The binder covered a largely hydrophobic β-sheet face of PilP, a pilus assembly protein from unclassified Nitrospirota, together with one edge of that sheet and the neighbouring loops. All structures and effects on binding described here were predicted from computer-generated interfaces, and none was measured.

Target sequence: MIIREAGAADMAKKSEDVNLPPLQRVSVSELSVIGIVWGGFGYMAMVQTPDGKGYAVQRGAKIGNNNGIVSAITEKAVIVEERFTDIYGKKQVREYAKPLHAKESLP

Starting binder: GEFEIFLRLDPEILRAIVKGEPAAANEKRLIYEMVLEMVRRGGLSDEEMIREAERTIRRIWREMEEEARQ

The two are predicted to dock like this:
Amino acid sequence: MIIREAGAADMAKKSEDVNLPPLQRVSVSELSVIGIVWGGFGYMAMVQTPDGKGYAVQRGAKIGNNNGIVSAITEKAVIVEERFTDIYGKKQVREYAKPLHAKESLP
Amino acid sequence: GEFEIFLRLDPEILRAIVKGEPAAANEKRLIYEMVLEMVRRGGLSDEEMIREAERTIRRIWREMEEEARQ
């Protein structure tokens, strides 16, 4: 049996994940919005990670593993903006709308 | 009043909280914390904030229990 080498090539980028708060350790697509609270003073949301734990967020919170920030919360969704630099060196923003919804609606 | 706070939850999470399931204890605590933060933003004195938070949490808890039974 030949012993295979363990890969360690991604240390620079992946090592940052182990030191990050839980909401920043997974991609935005892996998160679920399971609750929203609102009133005259704004909005807050409860976001669940794949391990089943919930976290409270509000506008401005860092979220996801790709420089995401909660840009808005409505009574039906959490809006996340991810900032990145494109291949031309230009700063761009990608936006996700993550709706509050029941788990059973997979398809 | 002006201090109306609304909550919408995923139905499975709502049911787990109302049934008192241990797995939902984190979510129940988060609801309490979020309500406190919203009341605090209202600019009330510390005493008024505590009273309004307690009233709001009791109302939300009642509404959750009613919704879960339907």

In this 70-residue minibinder, the first strand paired with the sheet edge through backbone hydrogen bonds from F6, R8 and D10 to PilP W38, I36 and I34, respectively. The second helix lay across PilP V37, M44, M46 and G54–A56. All substitutions were in the binder, and the starting sequence served as the first lead.

F6N replaced a strand residue whose ring packed on PilP W38. Of the two, the current lead was predicted to be by far the better binder. N6 kept the strand pairing and added a hydrogen bond to the W38 backbone, while binder R41 moved from PilP F41 to M44. In this background, the added bond apparently did not compensate for the missing ring.

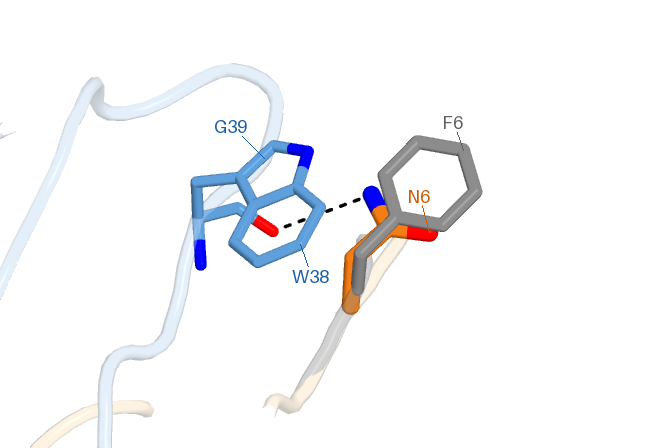
F6N beside PilP W38 and G39, with the old side chain in gray, the new one in orange and target residues in blue. Each close-up shows one of several predicted models, with close polar atoms joined by dashes; the description keeps to bonds found in a majority of the models.

R41E reversed the charge of a second-helix residue that packed on PilP F41 and hydrogen-bonded to Q58. With this substitution, the complex was expected to be less stable. E41 only grazed F41 and lost the Q58 bond, suggesting that arginine's reach and hydrogen-bond donors mattered.

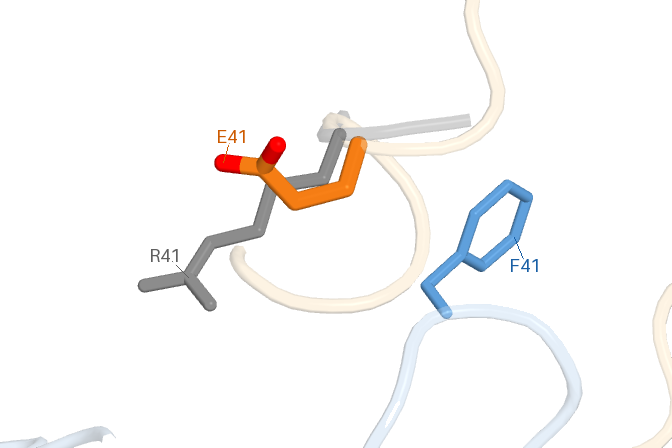
R41E near PilP F41, with the old binder overlaid on the new pose.

F6H exchanged the ring against PilP W38 for a smaller, polar one. The variant fared worse than the current lead in the prediction. H6 preserved the pairing and packing, but binder R41 lost contact with PilP F41. Histidine may have offered a poorer surface for the tryptophan.

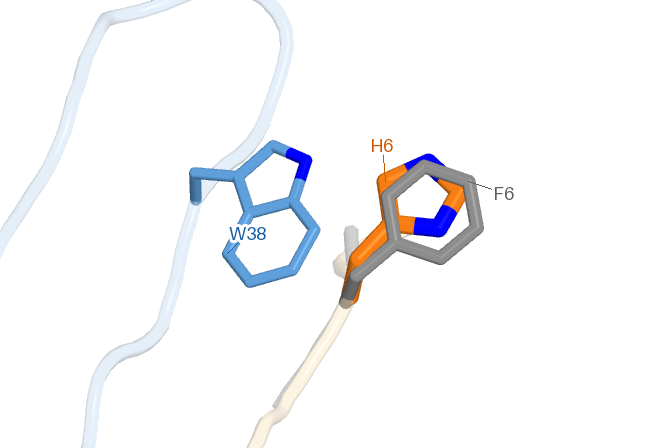
F6H beside PilP W38.

E27R+L30F altered two second-helix residues that both touched PilP M46, with L30 also covering G54 and Y55. Much weaker binding was computed for the pair. R27 found no steady partner, and F30 packed on I34 and G54, abandoning M46 and Y55. Binder R8 also lost PilP L100. Poorer coverage of the sheet was a plausible cause, although neither substitution was isolated.

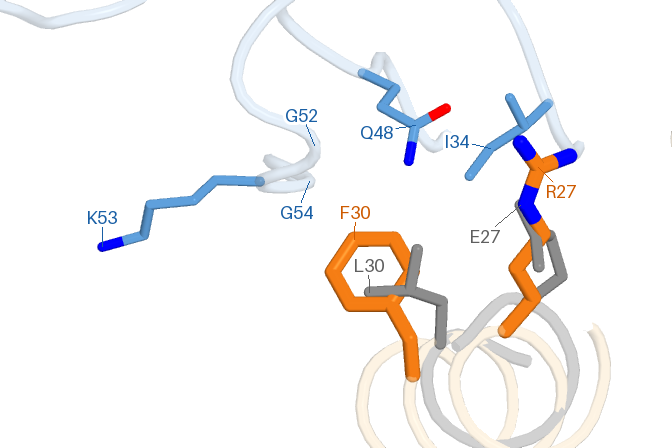
E27R+L30F near PilP I34, Q48 and G54, with the old binder overlaid on the new pose.

I5M+L7Q changed the strand, where I5 brushed PilP V37 and W38, and L7 packed on V37. According to the model, the pair likely diminished binding severely. The binder could not be placed reliably, so no new contacts could be read. A polar amide may have been ill suited to the hydrophobic setting of L7.

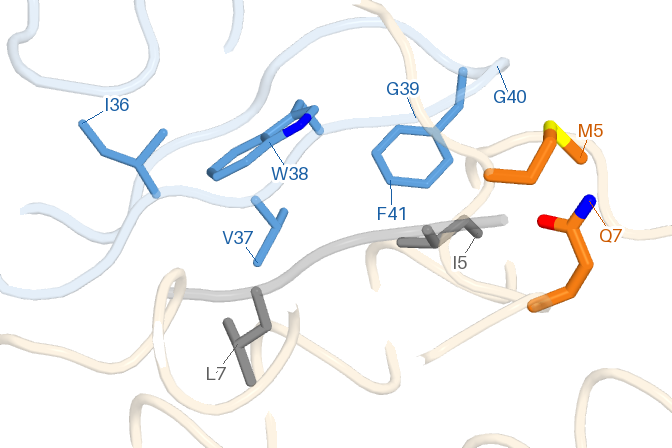
I5M+L7Q near PilP V37 and W38.

L7R+G42T put a charge in place of the leucine on PilP V37 and enlarged a helix glycine that skimmed PilP F41. The current lead was predicted to bind far better than this design. The binding mode was again uncertain, consistent with a cost for polarity at position 7, though T42 could have contributed.

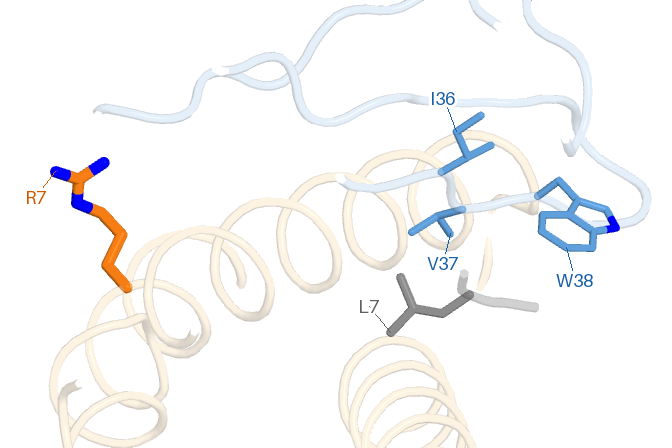
L7R near PilP I36, V37 and W38, with the variant overlaid on the earlier design's pose.

F3M+L30F replaced a loop residue resting on PilP F41 and the leucine over M46, G54 and Y55. The resulting complex was expected to be much less stable. M3 still packed on F41, and F30 retained M46 and G54 but lost Y55. Both designs containing L30F thus lost Y55, hinting that a rigid ring fitted this patch poorly.

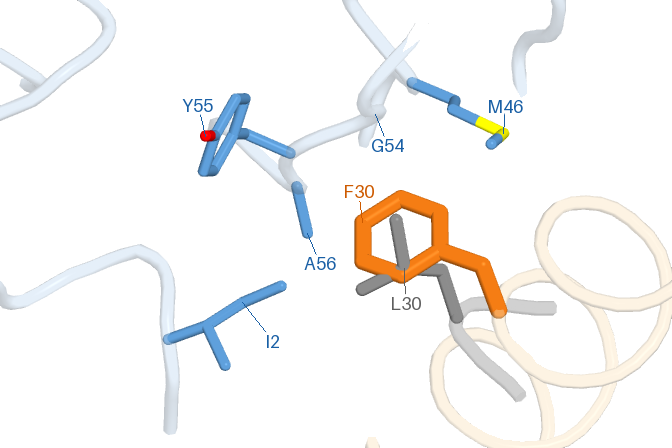
L30F against PilP M46, G54 and Y55.

F3W+L9Y enlarged the residue on PilP F41 and a strand leucine lying loosely near I34, G35, M46 and L100. In the prediction, this design was far worse than the current lead. Neither new ring packed closely, and binder D10 stopped packing on PilP I34. The extra bulk may have disturbed the fit along the sheet edge.

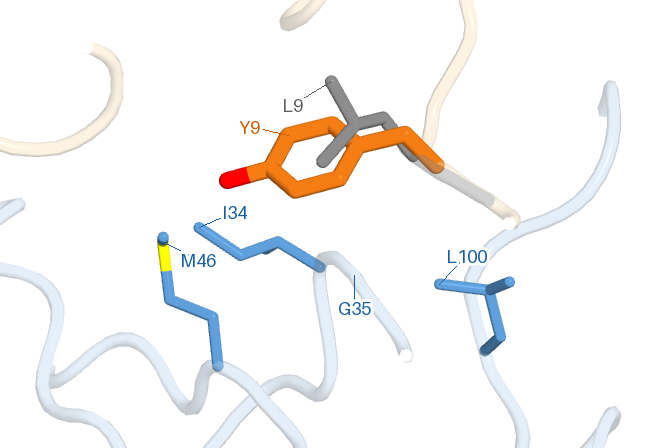
L9Y near PilP I34, G35, M46 and L100.

E4R+E27M removed two acidic residues, one lightly touching PilP W38–G40 and the other packed on M46. Computed binding was essentially unaltered, and the lead was retained. R4 remained peripheral, whereas M27 reached I34, Q48 and G54 as well as M46. The wider contact brought no evident net benefit in this pair.

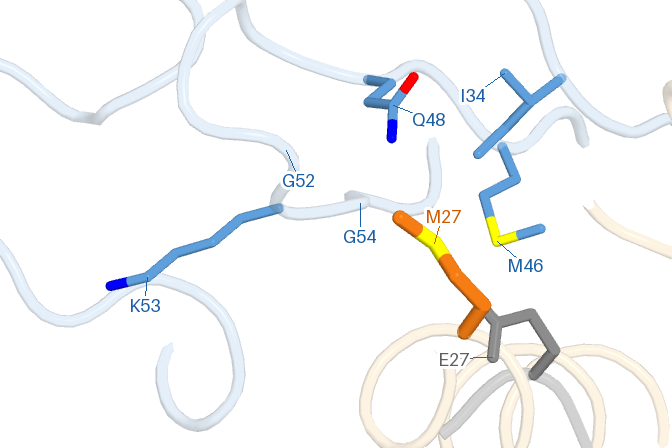
E27M among PilP I34, M46, Q48 and G54.

F6M+G42A replaced the ring on PilP W38 and the glycine just within reach of PilP F41. The model indicated that binding was likely diminished. M6 maintained the pairing and packing, and A42 now packed on F41. Loss of the ring may have outweighed that gain, but the two effects could not be separated.

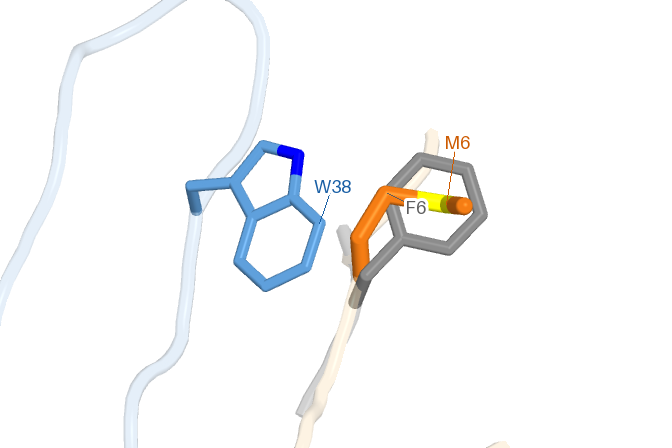
F6M beside PilP W38.

F3I+F6N replaced the phenylalanines that packed on PilP F41 and W38, respectively. Of the two designs, the variant was the better predicted binder, and it became the current lead. I3 only brushed F41, N6 kept its pairing and packing with W38, and binder P11 gained PilP K103. Because F6N alone had been strongly unfavourable, its effect evidently depended on position 3, for reasons the contacts did not reveal.

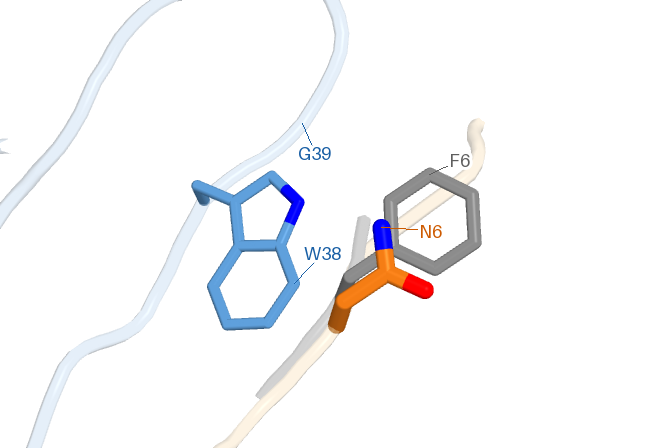
F6N, in the F3I+F6N design, beside PilP W38 and G39.

P11Y changed a first-helix proline that packed on PilP A102 and K103. With tyrosine there, the complex was expected to be less stable. Y11 added packing on L106 and a backbone hydrogen bond with H101, but binder N26, E27 and L30 lost contacts with PilP G54, M46 and Y55, respectively. The local gain seemed to come at the second helix's expense.

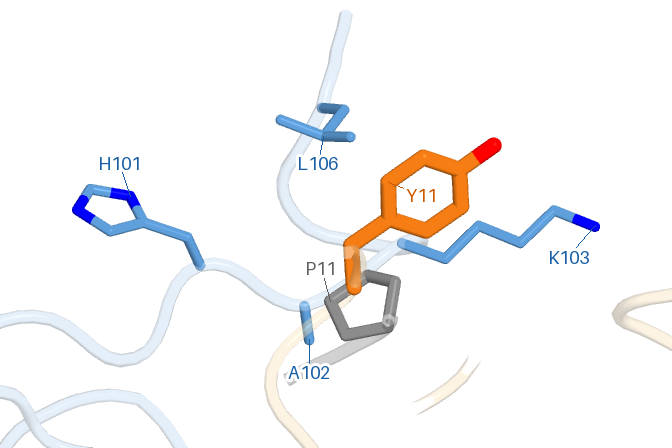
P11Y beside PilP H101, A102, K103 and L106.

L7K+E67D altered a leucine now in light contact with PilP I36–W38 and a third-helix glutamate that grazed K103. The predicted result was far worse than for the current lead, and no dependable pose emerged. Three polar replacements of L7 had now behaved alike, suggesting a need for hydrophobicity, although each had a companion substitution.

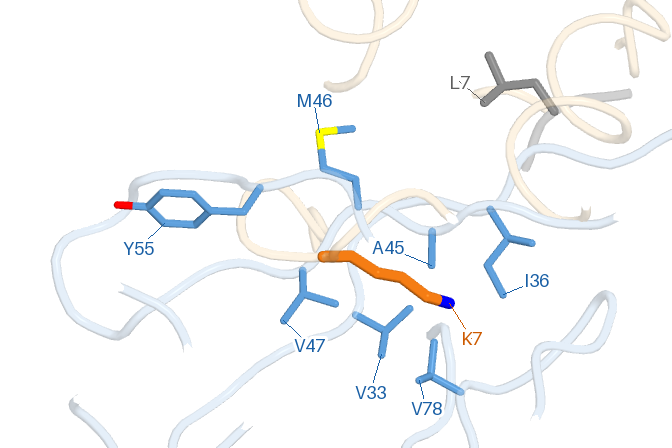
L7K near PilP I36, A45 and M46, with the variant overlaid on the earlier design's pose.

R8L replaced a strand arginine that paired with PilP I36, packed on W38 and formed a salt bridge with E75. Weaker binding was computed. L8 kept the pairing and packed on W38 and L100, but the salt bridge disappeared, as did binder P11's contact with PilP A102. Hydrophobic packing probably could not replace the charge interaction.

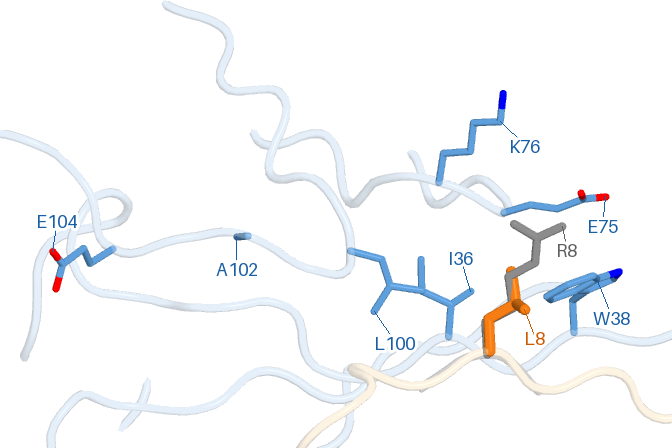
R8L among PilP I36, W38, E75 and L100.

N6P introduced proline at the residue paired with and packed on PilP W38. From the model, it likely diminished binding greatly. P6 retained a backbone bond to W38, but the binder shifted, separating P11 from PilP A102 and K103, and N26 from PilP G54. Proline's constrained backbone and missing amide hydrogen probably suited the strand pairing poorly.

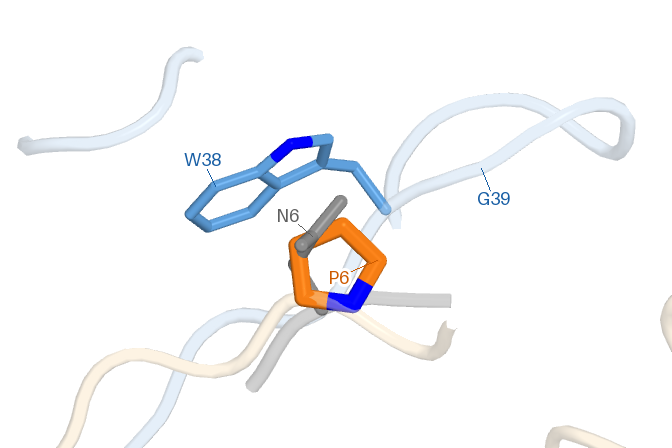
N6P beside PilP W38 and G39.

M34E placed a carboxylate in the middle of the second helix, where methionine covered PilP V37, M44, M46 and A56. The current lead was by far the stronger predicted binder. Of these partners E34 kept only A56, and binder E37 and M38 lost PilP M44 and V37, respectively. Burying a charge on this hydrophobic patch was the likely penalty.

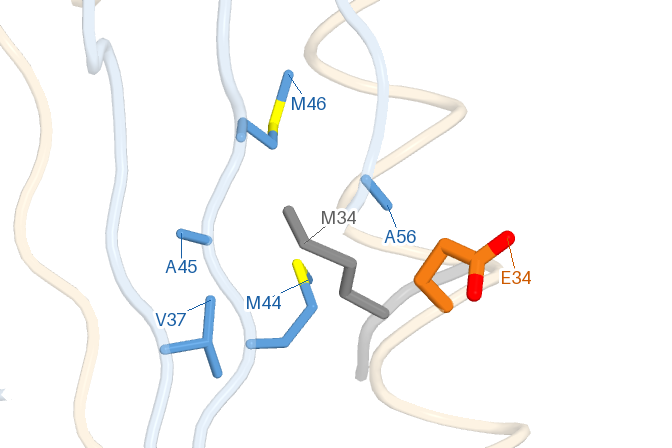
M34E among PilP V37, M44, M46 and A56.

N6D swapped the amide against PilP W38 for a similarly sized acid. The complex was expected to be far less stable. D6 stayed paired with W38, but the pose moved, with the same losses at PilP A102, K103 and G54 as for N6P. A negative charge may have been poorly tolerated beside the tryptophan.

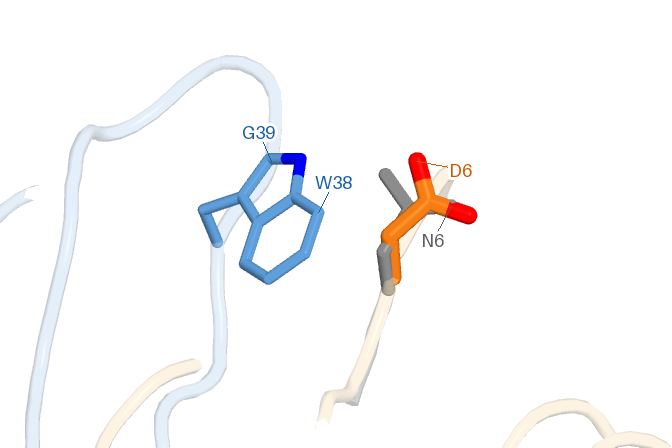
N6D beside PilP W38 and G39.

M38L changed a second-helix methionine that packed on PilP V37, G42, Y43 and M44. The prediction was better than for the current lead, and the substitution was kept. L38 exchanged Y43 for W38, while binder M34 traded PilP M46 for A45. The branched, less flexible leucine may have fitted this hydrophobic site more snugly.

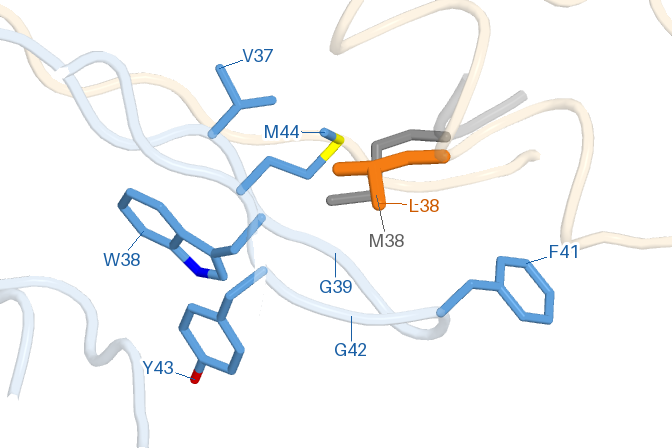
M38L among PilP V37, W38, G42 and M44.

The best design overall carried F3I+F6N+M38L. It was predicted to bind far better than the starting sequence, with a confidently modelled interface.

Final binder: GEIEINLRLDPEILRAIVKGEPAAANEKRLIYEMVLELVRRGGLSDEEMIREAERTIRRIWREMEEEARQ

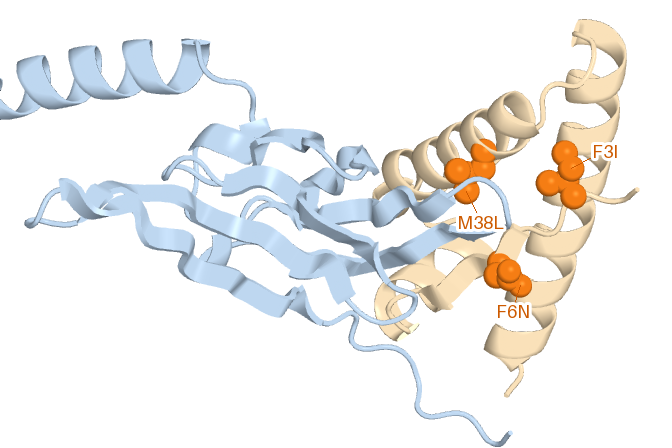
The whole final complex, with PilP in pale blue, the binder in pale orange and side chains differing from the start as orange spheres.

Overall, the predictions favoured a binder that paired with the PilP I34–W38 edge through positions 6, 8 and 10 and covered the adjoining face with aliphatic side chains. That meant leucine at 30 over PilP M46, G54 and Y55, methionine at 34 over V37, M44 and A56, and leucine at 38 against V37, W38 and M44. At the margins, they preferred arginine at 8 near PilP E75, arginine at 41 near F41 and Q58, and proline at 11 against A102. Asparagine at 6 was favoured only alongside isoleucine at 3. They disfavoured acidic residues at 6, 34 and 41, proline at 6 and, on the evidence of paired substitutions alone, polar residues at 7 and aromatic rings at 9 and 30.